Researcher: What surface does this nanobody cover on its target, a DUF1311 domain-containing protein from Pseudomonas?

Target: MKSVIAGSMLALSSQAMAGSECGQFISDVDIIECVTQESERADARLDDTFQSLLDELESQGQNNPHALEARELLIRAQNQWAAFRKTDCDAQFALDQGGSVRLPAYQFCMIDHAQQREQQLEGFID

Starting nanobody: QVQLVESGGGLVQAGGSLRLSCAASGYNFDILVAGWFRQAPGKEREGVAAMYWDHDITLYADSVKGRFTISRDKGKNTVYLQMDSLKPEDTATYYCAALVSRGGTGLRLQWGQGTQVTVSS

In silico complex, binder last:
Amino acid sequence: MKSVIAGSMLALSSQAMAGSECGQFISDVDIIECVTQESERADARLDDTFQSLLDELESQGQNNPHALEARELLIRAQNQWAAFRKTDCDAQFALDQGGSVRLPAYQFCMIDHAQQREQQLEGFID
Amino acid sequence: QVQLVESGGGLVQAGGSLRLSCAASGYNFDILVAGWFRQAPGKEREGVAAMYWDHDITLYADSVKGRFTISRDKGKNTVYLQMDSLKPEDTATYYCAALVSRGGTGLRLQWGQGTQVTVSS
Repeated sequence: MKSVIAGSMLALSSQAMAGSECGQFISDVDIIECVTQESERADARLDDTFQSLLDELESQGQNNPHALEARELLIRAQNQWAAFRKTDCDAQFALDQGGSVRLPAYQFCMIDHAQQREQQLEGFID
Repeated sequence: QVQLVESGGGLVQAGGSLRLSCAASGYNFDILVAGWFRQAPGKEREGVAAMYWDHDITLYADSVKGRFTISRDKGKNTVYLQMDSLKPEDTATYYCAALVSRGGTGLRLQWGQGTQVTVSS
């Protein structure tokens, strides 16, 4: 079974689901709701981190025009990342339907990408 | 913001059928997952059916398998629940829910206000 591509280790074979309380139950519409709420929370944390980083770069731009250039490029990068995440998870979900993985692998893929991106952004200035 | 509006509820005799619709409207959104939930008086809300928007993959609660069919029309941003062979225990308020995004991020779980389904014996 192929691992979810999100995340630095990608060691979670069938089981981004196994790393979540929701992932202990499968094939139930209520499990889908639970994991969907996790994805909503993961994206909210990512957005908070992204906006904080943009604010910091804007502040640094008062004395460094390269910070403003970085800010503009980061906005474009985030848009490209969002499109990449969706396509990557669509591809992984299509592959998982032919293999041994279970729903809701799509939402776990989205969550893993969001968490990885959050970590990348937290390290951007430092 | 994205709004979900359910329709198609009503009173029906046991053994009959109803088709619920849930139209999503709003500014600059994509639907990723959509589903139907229900709540009878005095009971907790429970999941009925769900589907992935860009993958024609569905799942159902055991109590409705073989009787209910979830589907969607991408052009109308609408999800449907065809309910056949209805039983009195299917009586509930039915809610539409959808996971939506804007450009692949900003995931939000949106809910409709519900539509009543009453199945008489």

Modeller: A mostly helical one. The nanobody's framework meets the target's Val29, Asp30 and Glu33, CDR2 covers a patch around Phe93, and CDR3 reaches Thr36, Asp43 and Arg85. Numbering is sequential along each chain, not by an antibody scheme. All structures and effects here are computed, and real binding may differ.

Researcher: Each mutant is compared with its parent, the best design so far. Does Gly103→Phe in CDR3 undermine what the parent does well?

Modeller: Yes, predicted binding weakens. Glycine only grazes the target's Ala82, and phenylalanine does no more. The ring finds no new partner, though the contacts don't explain the loss.

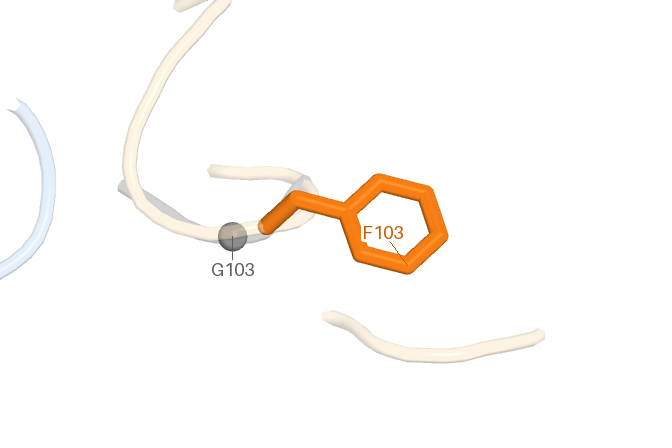
Gly103→Phe, with no target residue near enough to draw; close-ups show old side chains in gray, new ones in orange and target residues in blue. These views use one predicted model apiece and draw its polar contacts as dashes; the text goes by what most predictions agree on, which may be fewer bonds.

Researcher: True or false: the Ile57→Val mutant, in CDR2, binds less tightly than the parent.

Modeller: False; it is predicted to bind more tightly and becomes the parent. Valine keeps isoleucine's packing against the target's Phe93 and Gln97 but gives up Leu103. The shorter branch may sit more comfortably, although no new contact accounts for the gain.

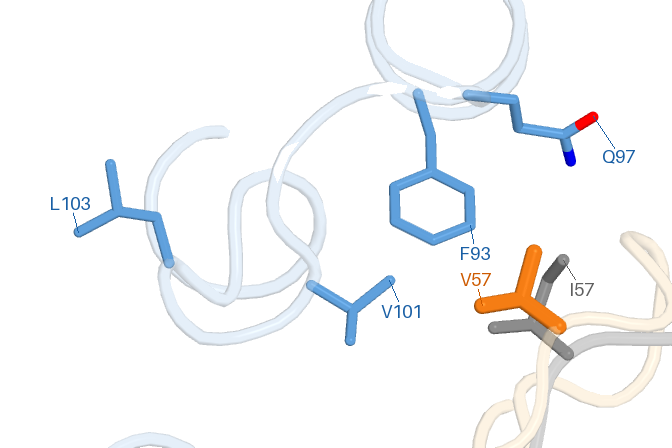
Ile57→Val beside the target's Phe93, Gln97, Val101 and Leu103.

Researcher: What is the impact of Leu107→Tyr, in CDR3, on binding strength?

Modeller: Predicted strength falls sharply. Both residues pack against the target's Asp43 and Met110 and make a backbone hydrogen bond to Asp43. The unchanged contacts offer no explanation, but the ring may fit poorly where leucine sits.

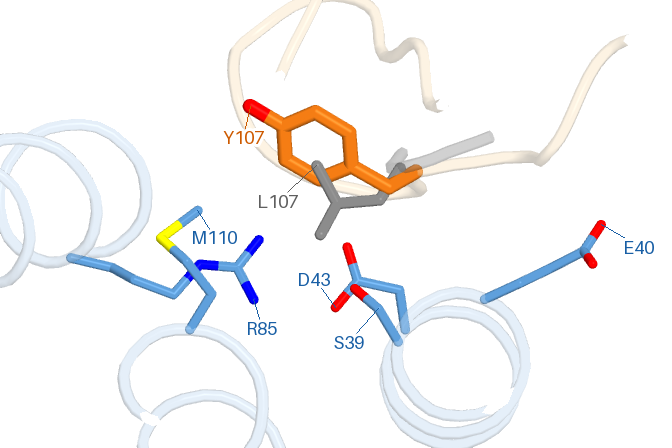
Leu107→Tyr with the target's Ser39, Glu40, Asp43, Arg85 and Met110.

Researcher: Tell me whether Leu32→Phe in CDR1, together with Arg108→His in CDR3, affects binding.

Modeller: It seems to: modelled binding is far weaker. In the parent, Leu32 rests on the target's Tyr106 and Arg108 just brushes its Glu40. The mutant cannot be placed with confidence, and neither replacement can be blamed individually.

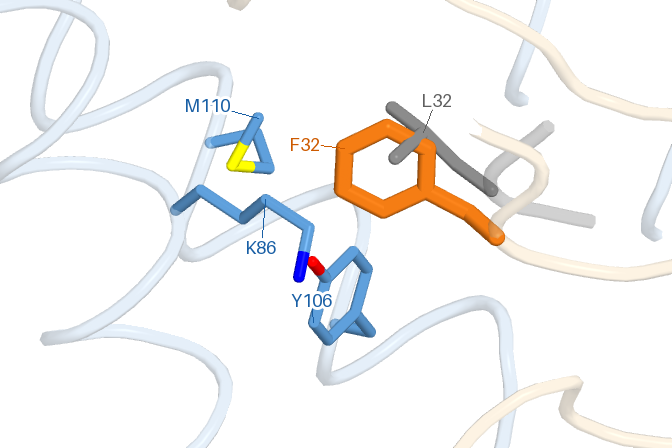
Leu32→Phe near the target's Lys86, Tyr106 and Met110.

Researcher: Assume Thr105→Asp is introduced in CDR3. Is binding predicted to drop?

Modeller: Yes, it is predicted to drop steeply. Threonine lies against the target's Ala82, while the aspartate mutant has no reliable docked position. A negative charge near the target's Asp43 may be unwelcome.

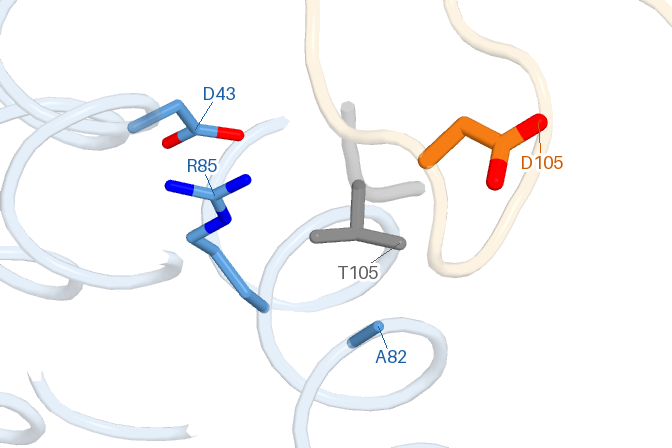
Thr105→Asp, with the designs superimposed, near the target's Asp43, Ala82 and Arg85.

Researcher: Would Val33→Ile in CDR1 with Leu99→Ile in CDR3 be worth keeping?

Modeller: No, expected binding declines greatly. The parent's Val33 skims the target's Ile32 and Gln107, and its Leu99 packs against Thr36. The mutant's placement is uncertain. Both replacements preserve hydrophobic character, so shape may be the problem, at either site or both.

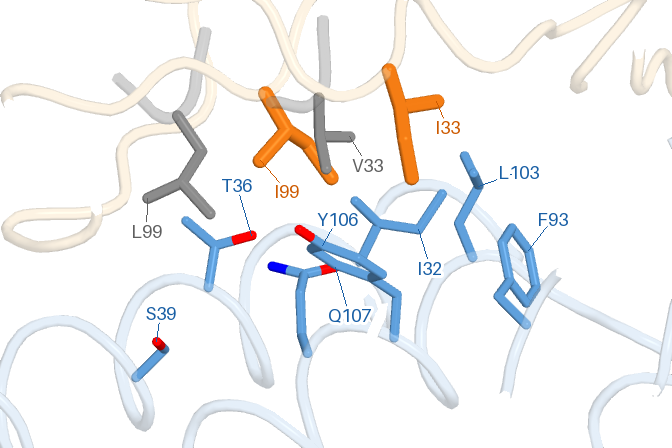
Val33→Ile and Leu99→Ile amid target residues including Ile32, Thr36 and Gln107.

Researcher: Do Gly103→Ile and Leu107→Val together undermine the parent's hold?

Modeller: Yes, severely, by prediction. The parent's Gly103 lightly touches the target's Ala82 and Ala83, and Leu107 engages Asp43 and Met110. No trustworthy arrangement emerges for the mutant, and this pair alone can't show which replacement is responsible.

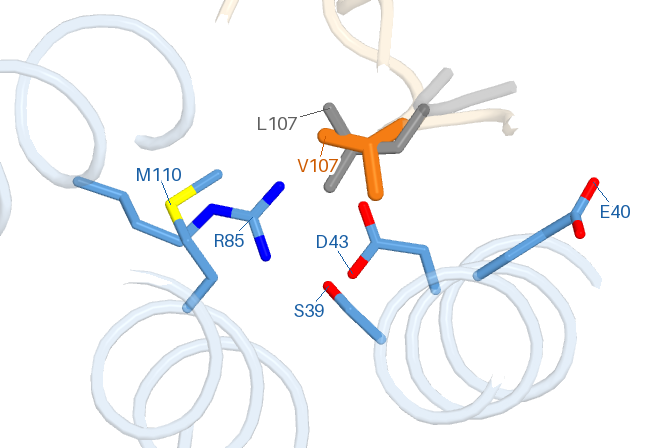
Leu107→Val among the target's Ser39, Glu40, Asp43, Arg85 and Met110.

Researcher: True or false: the Tyr52→Ser mutant, in CDR2, binds less tightly.

Modeller: True, it is predicted to bind less tightly. Tyrosine packs against the target's Ile32, Phe93, Tyr106 and Gln107 and hydrogen-bonds to Gln107. Serine, apparently too small to span that patch, only grazes Asp90 and Phe93. The nanobody shifts, gaining some packing elsewhere but losing its Arg45 salt bridge to the target's Glu33 and its Gly47 backbone bond to the target's Asp30.

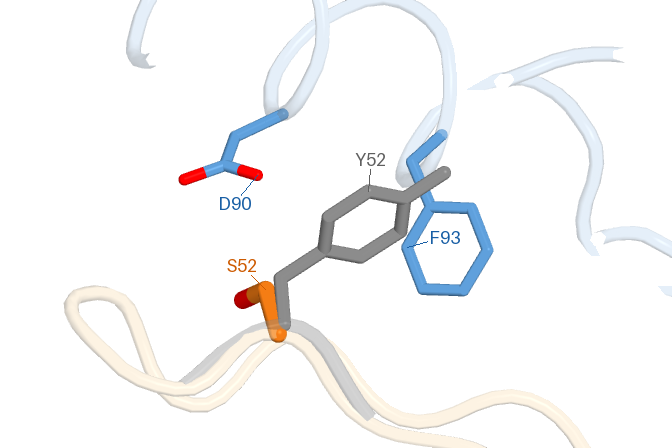
Tyr52→Ser, with the designs superimposed, beside the target's Asp90 and Phe93.

Researcher: How does Leu107→Ile affect binding strength?

Modeller: Computed strength decreases greatly. Isoleucine keeps leucine's backbone bond and packing with the target's Asp43 but loses Met110. The nanobody's Leu59 also leaves the target's Asp28, and its Leu109 loses a backbone bond to Glu40. Branching closer to the backbone may alter how the loop sits.

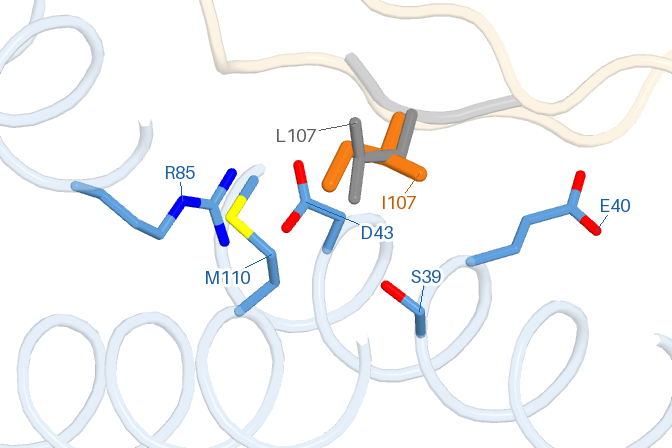
Leu107→Ile with the target's Ser39, Glu40, Asp43, Arg85 and Met110.

Researcher: Tell me whether Leu107→Val alone affects binding.

Modeller: It seems to: predicted binding weakens greatly, even without Gly103→Ile. Valine also holds the target's Asp43 and falls short of Met110. The nanobody's Asp30 gains packing against the target's Lys86, but its His55 loses a hydrogen bond to Asp90. Leucine's length and shape both appear to matter.

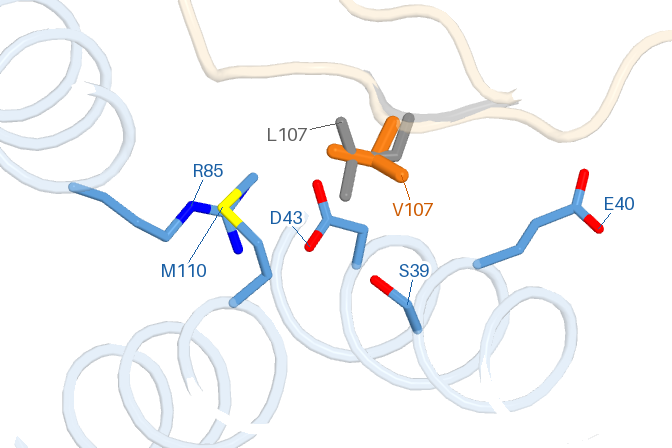
Leu107→Val beside the target's Ser39, Glu40, Asp43, Arg85 and Met110.

Researcher: Assume Leu59→Val is introduced in CDR2. Is binding predicted to drop?

Modeller: No, it is predicted to rise, and this mutant becomes the parent. Leucine packs against the target's Asp28 and Val101; valine keeps Asp28 and trades Val101 for Ile32. A compact hydrophobic side chain may nestle better against that helix.

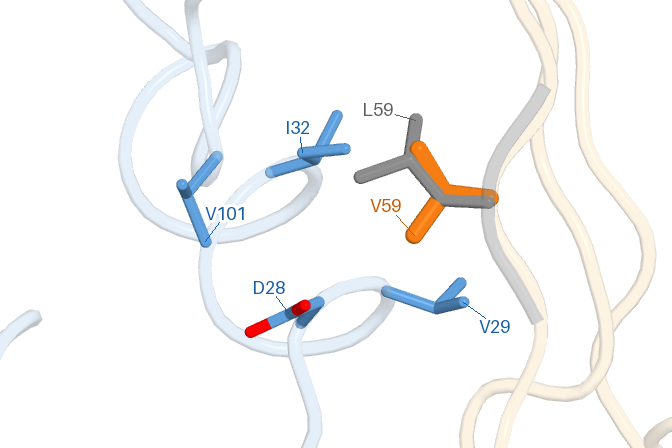
Leu59→Val near the target's Asp28, Val29, Ile32 and Val101.

Researcher: Would Gly103→Asn with Thr105→Ser, both in CDR3, be worth keeping?

Modeller: Yes, predicted binding improves, so both pass into the parent. Where glycine hardly meets the target's Ala82 and Ala83, asparagine packs against Ala83 and forms a backbone-to-backbone hydrogen bond with it. Serine exchanges threonine's packing on Ala82 for glancing contact with the target's Asp43, Ala82 and Arg85. The new bond may steady the loop, but the credit belongs to the pair.

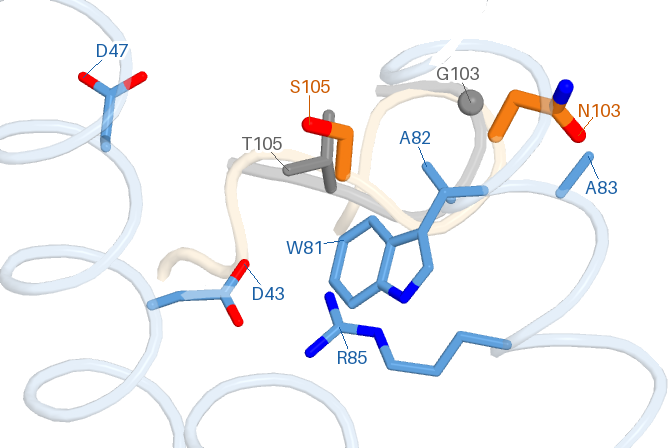
Gly103→Asn and Thr105→Ser among target residues including Asp43, Ala82, Ala83 and Arg85.

Researcher: Does Leu107→Ile undermine what this new parent does well?

Modeller: Yes, predicted binding falls, though less steeply than in the earlier background. Leucine now packs against the target's Ser39 as well as Asp43 and Met110. Isoleucine keeps the latter two and the backbone bond but loses Ser39, while the nanobody's His55 picks up the target's Ala94. Since Met110 is retained, overall fit seems to matter more than any one contact.

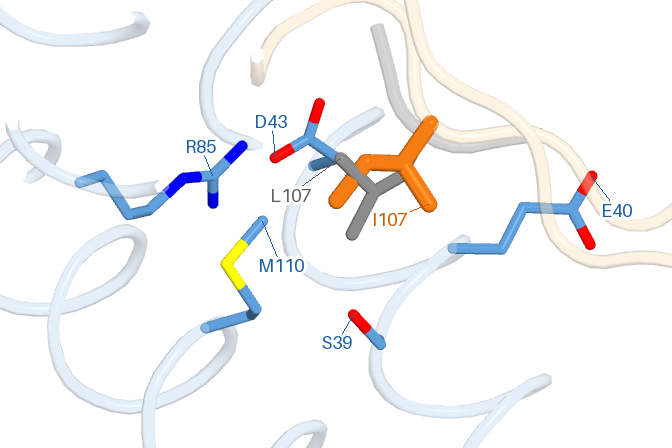
Leu107→Ile amid the target's Ser39, Glu40, Asp43, Arg85 and Met110.

Researcher: True or false: the Leu32→Tyr mutant, in CDR1, binds less tightly.

Modeller: True, and the predicted loss is large. Tyrosine keeps leucine's packing against the target's Lys86 and Tyr106 and adds Met110. However, the nanobody's Gly104 and Gly106 lose their backbone bonds to the target's Arg85 and Asp43, and its Leu107 leaves Ser39. The ring may gain its contact by nudging CDR3 aside.

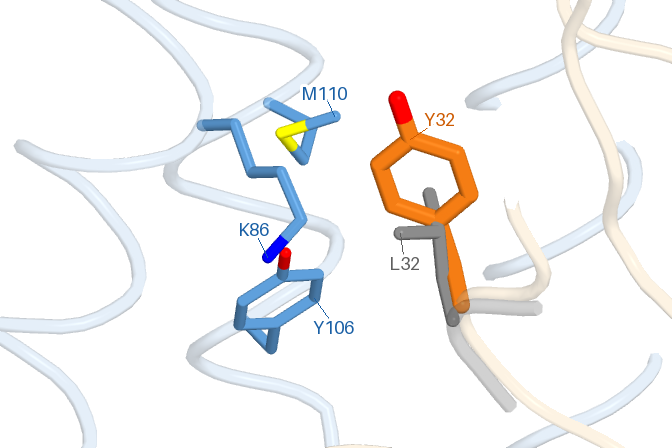
Leu32→Tyr beside the target's Lys86, Tyr106 and Met110.

Researcher: What does Ala50→Glu, in CDR2, do to binding strength?

Modeller: Expected strength decreases sharply. Alanine just reaches the target's Val29, and the glutamate mutant has no dependable placement. A longer, negative side chain probably suits neither that hydrophobic neighbour nor the target's nearby Asp28 and Glu33.

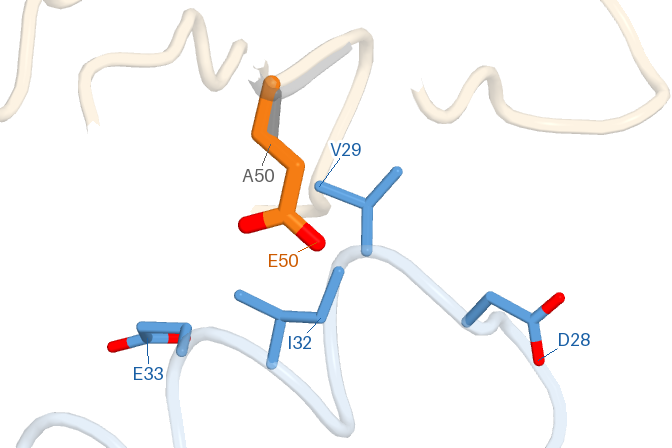
Ala50→Glu, with the designs superimposed, near the target's Asp28, Val29, Ile32 and Glu33.

Researcher: Tell me whether Tyr52→Thr affects binding.

Modeller: It seems to: modelled binding is much weaker. In this parent, tyrosine covers the target's Phe93, Leu103, Tyr106 and Gln107, hydrogen-bonding to the last. Threonine packs only against Asp90 and Phe93. The nanobody also loses its Arg45 salt bridge and the packing of His55 and Val57 on the target's Phe93 and Gln97, respectively. A hydroxyl without the ring's reach appears insufficient.

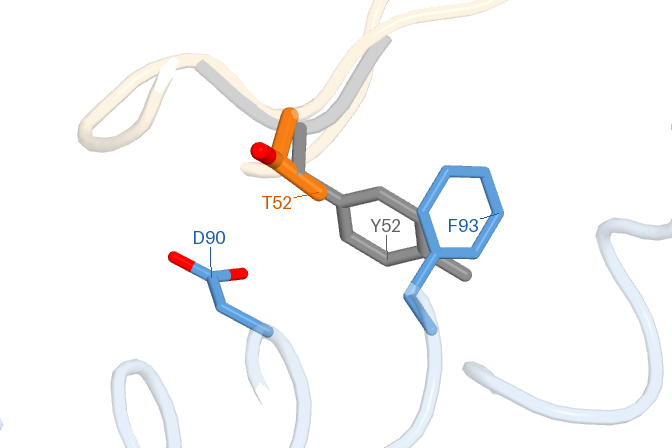
Tyr52→Thr, with the designs superimposed, near the target's Asp90 and Phe93.

Researcher: Assume Tyr52→Arg is introduced. Is binding predicted to drop?

Modeller: Yes, it is predicted to drop a long way. Arginine keeps the target's Phe93 and Leu103 but loses Tyr106 and Gln107. The nanobody moves, making new CDR3 contacts while its Leu32 packing and Asp54 salt bridge with the target's Lys86 disappear. Length apparently cannot substitute for a flat ring tipped with a hydroxyl.

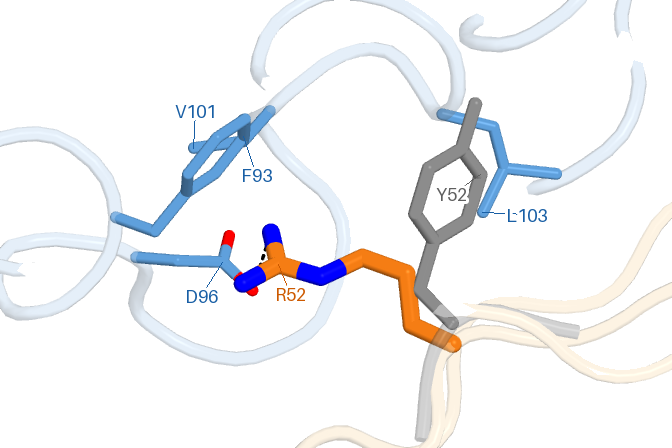
Tyr52→Arg, with the designs superimposed, by the target's Phe93, Asp96, Val101 and Leu103.

Researcher: Would Leu32→Ile be worth keeping?

Modeller: No, predicted binding declines greatly. Leucine lies against the target's Lys86 and Tyr106, whereas the isoleucine mutant cannot be confidently docked. Together with the tyrosine result, this suggests a site sensitive to shape as well as size.

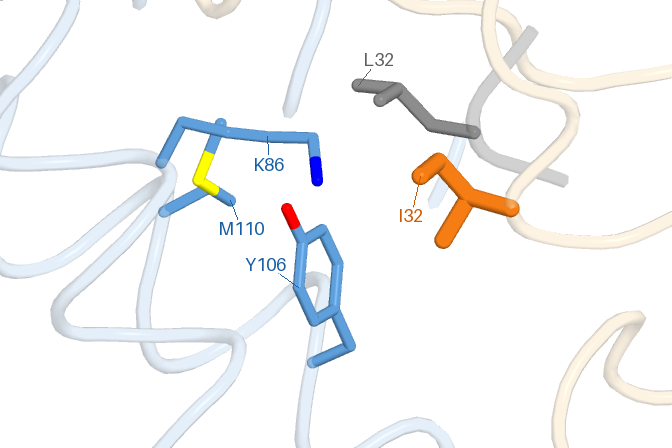
Leu32→Ile near the target's Lys86, Tyr106 and Met110.

Researcher: Which design comes out best overall?

Modeller: The one carrying Ile57→Val, Leu59→Val, Gly103→Asn and Thr105→Ser. It is predicted to bind far better than the start, with a confidently modelled interface.

Final nanobody: QVQLVESGGGLVQAGGSLRLSCAASGYNFDILVAGWFRQAPGKEREGVAAMYWDHDVTVYADSVKGRFTISRDKGKNTVYLQMDSLKPEDTATYYCAALVSRNGSGLRLQWGQGTQVTVSS

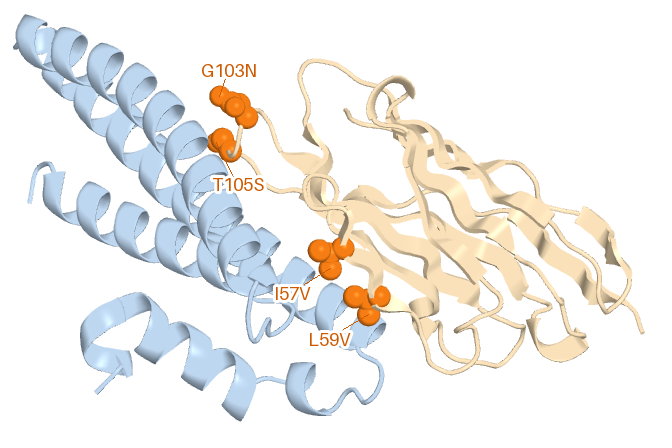
The final complex, with the target in pale blue, the nanobody in pale orange and side chains that differ from the start as orange spheres.

Researcher: So what does this target want from a binder?

Modeller: The predictions favor tyrosine at nanobody position 52, spanning the target's Phe93 to Gln107 patch, and leucines at 32, against Lys86 and Tyr106, and 107, against Ser39, Asp43 and Met110. They favor compact valines at 57 and 59, and asparagine at 103 paired with serine at 105.

Around these, the best design retains salt bridges from its Arg45, Asp54 and Arg108 to the target's Glu33, Lys86 and Glu40, respectively, and CDR3 backbone bonds to Glu40, Asp43, Ala83 and Arg85. The predictions disfavor acidic side chains at nanobody positions 50 and 105, the rings tried at 32, 103 and 107, serine, threonine or arginine at 52, and even isoleucine in place of leucine at 32 or 107.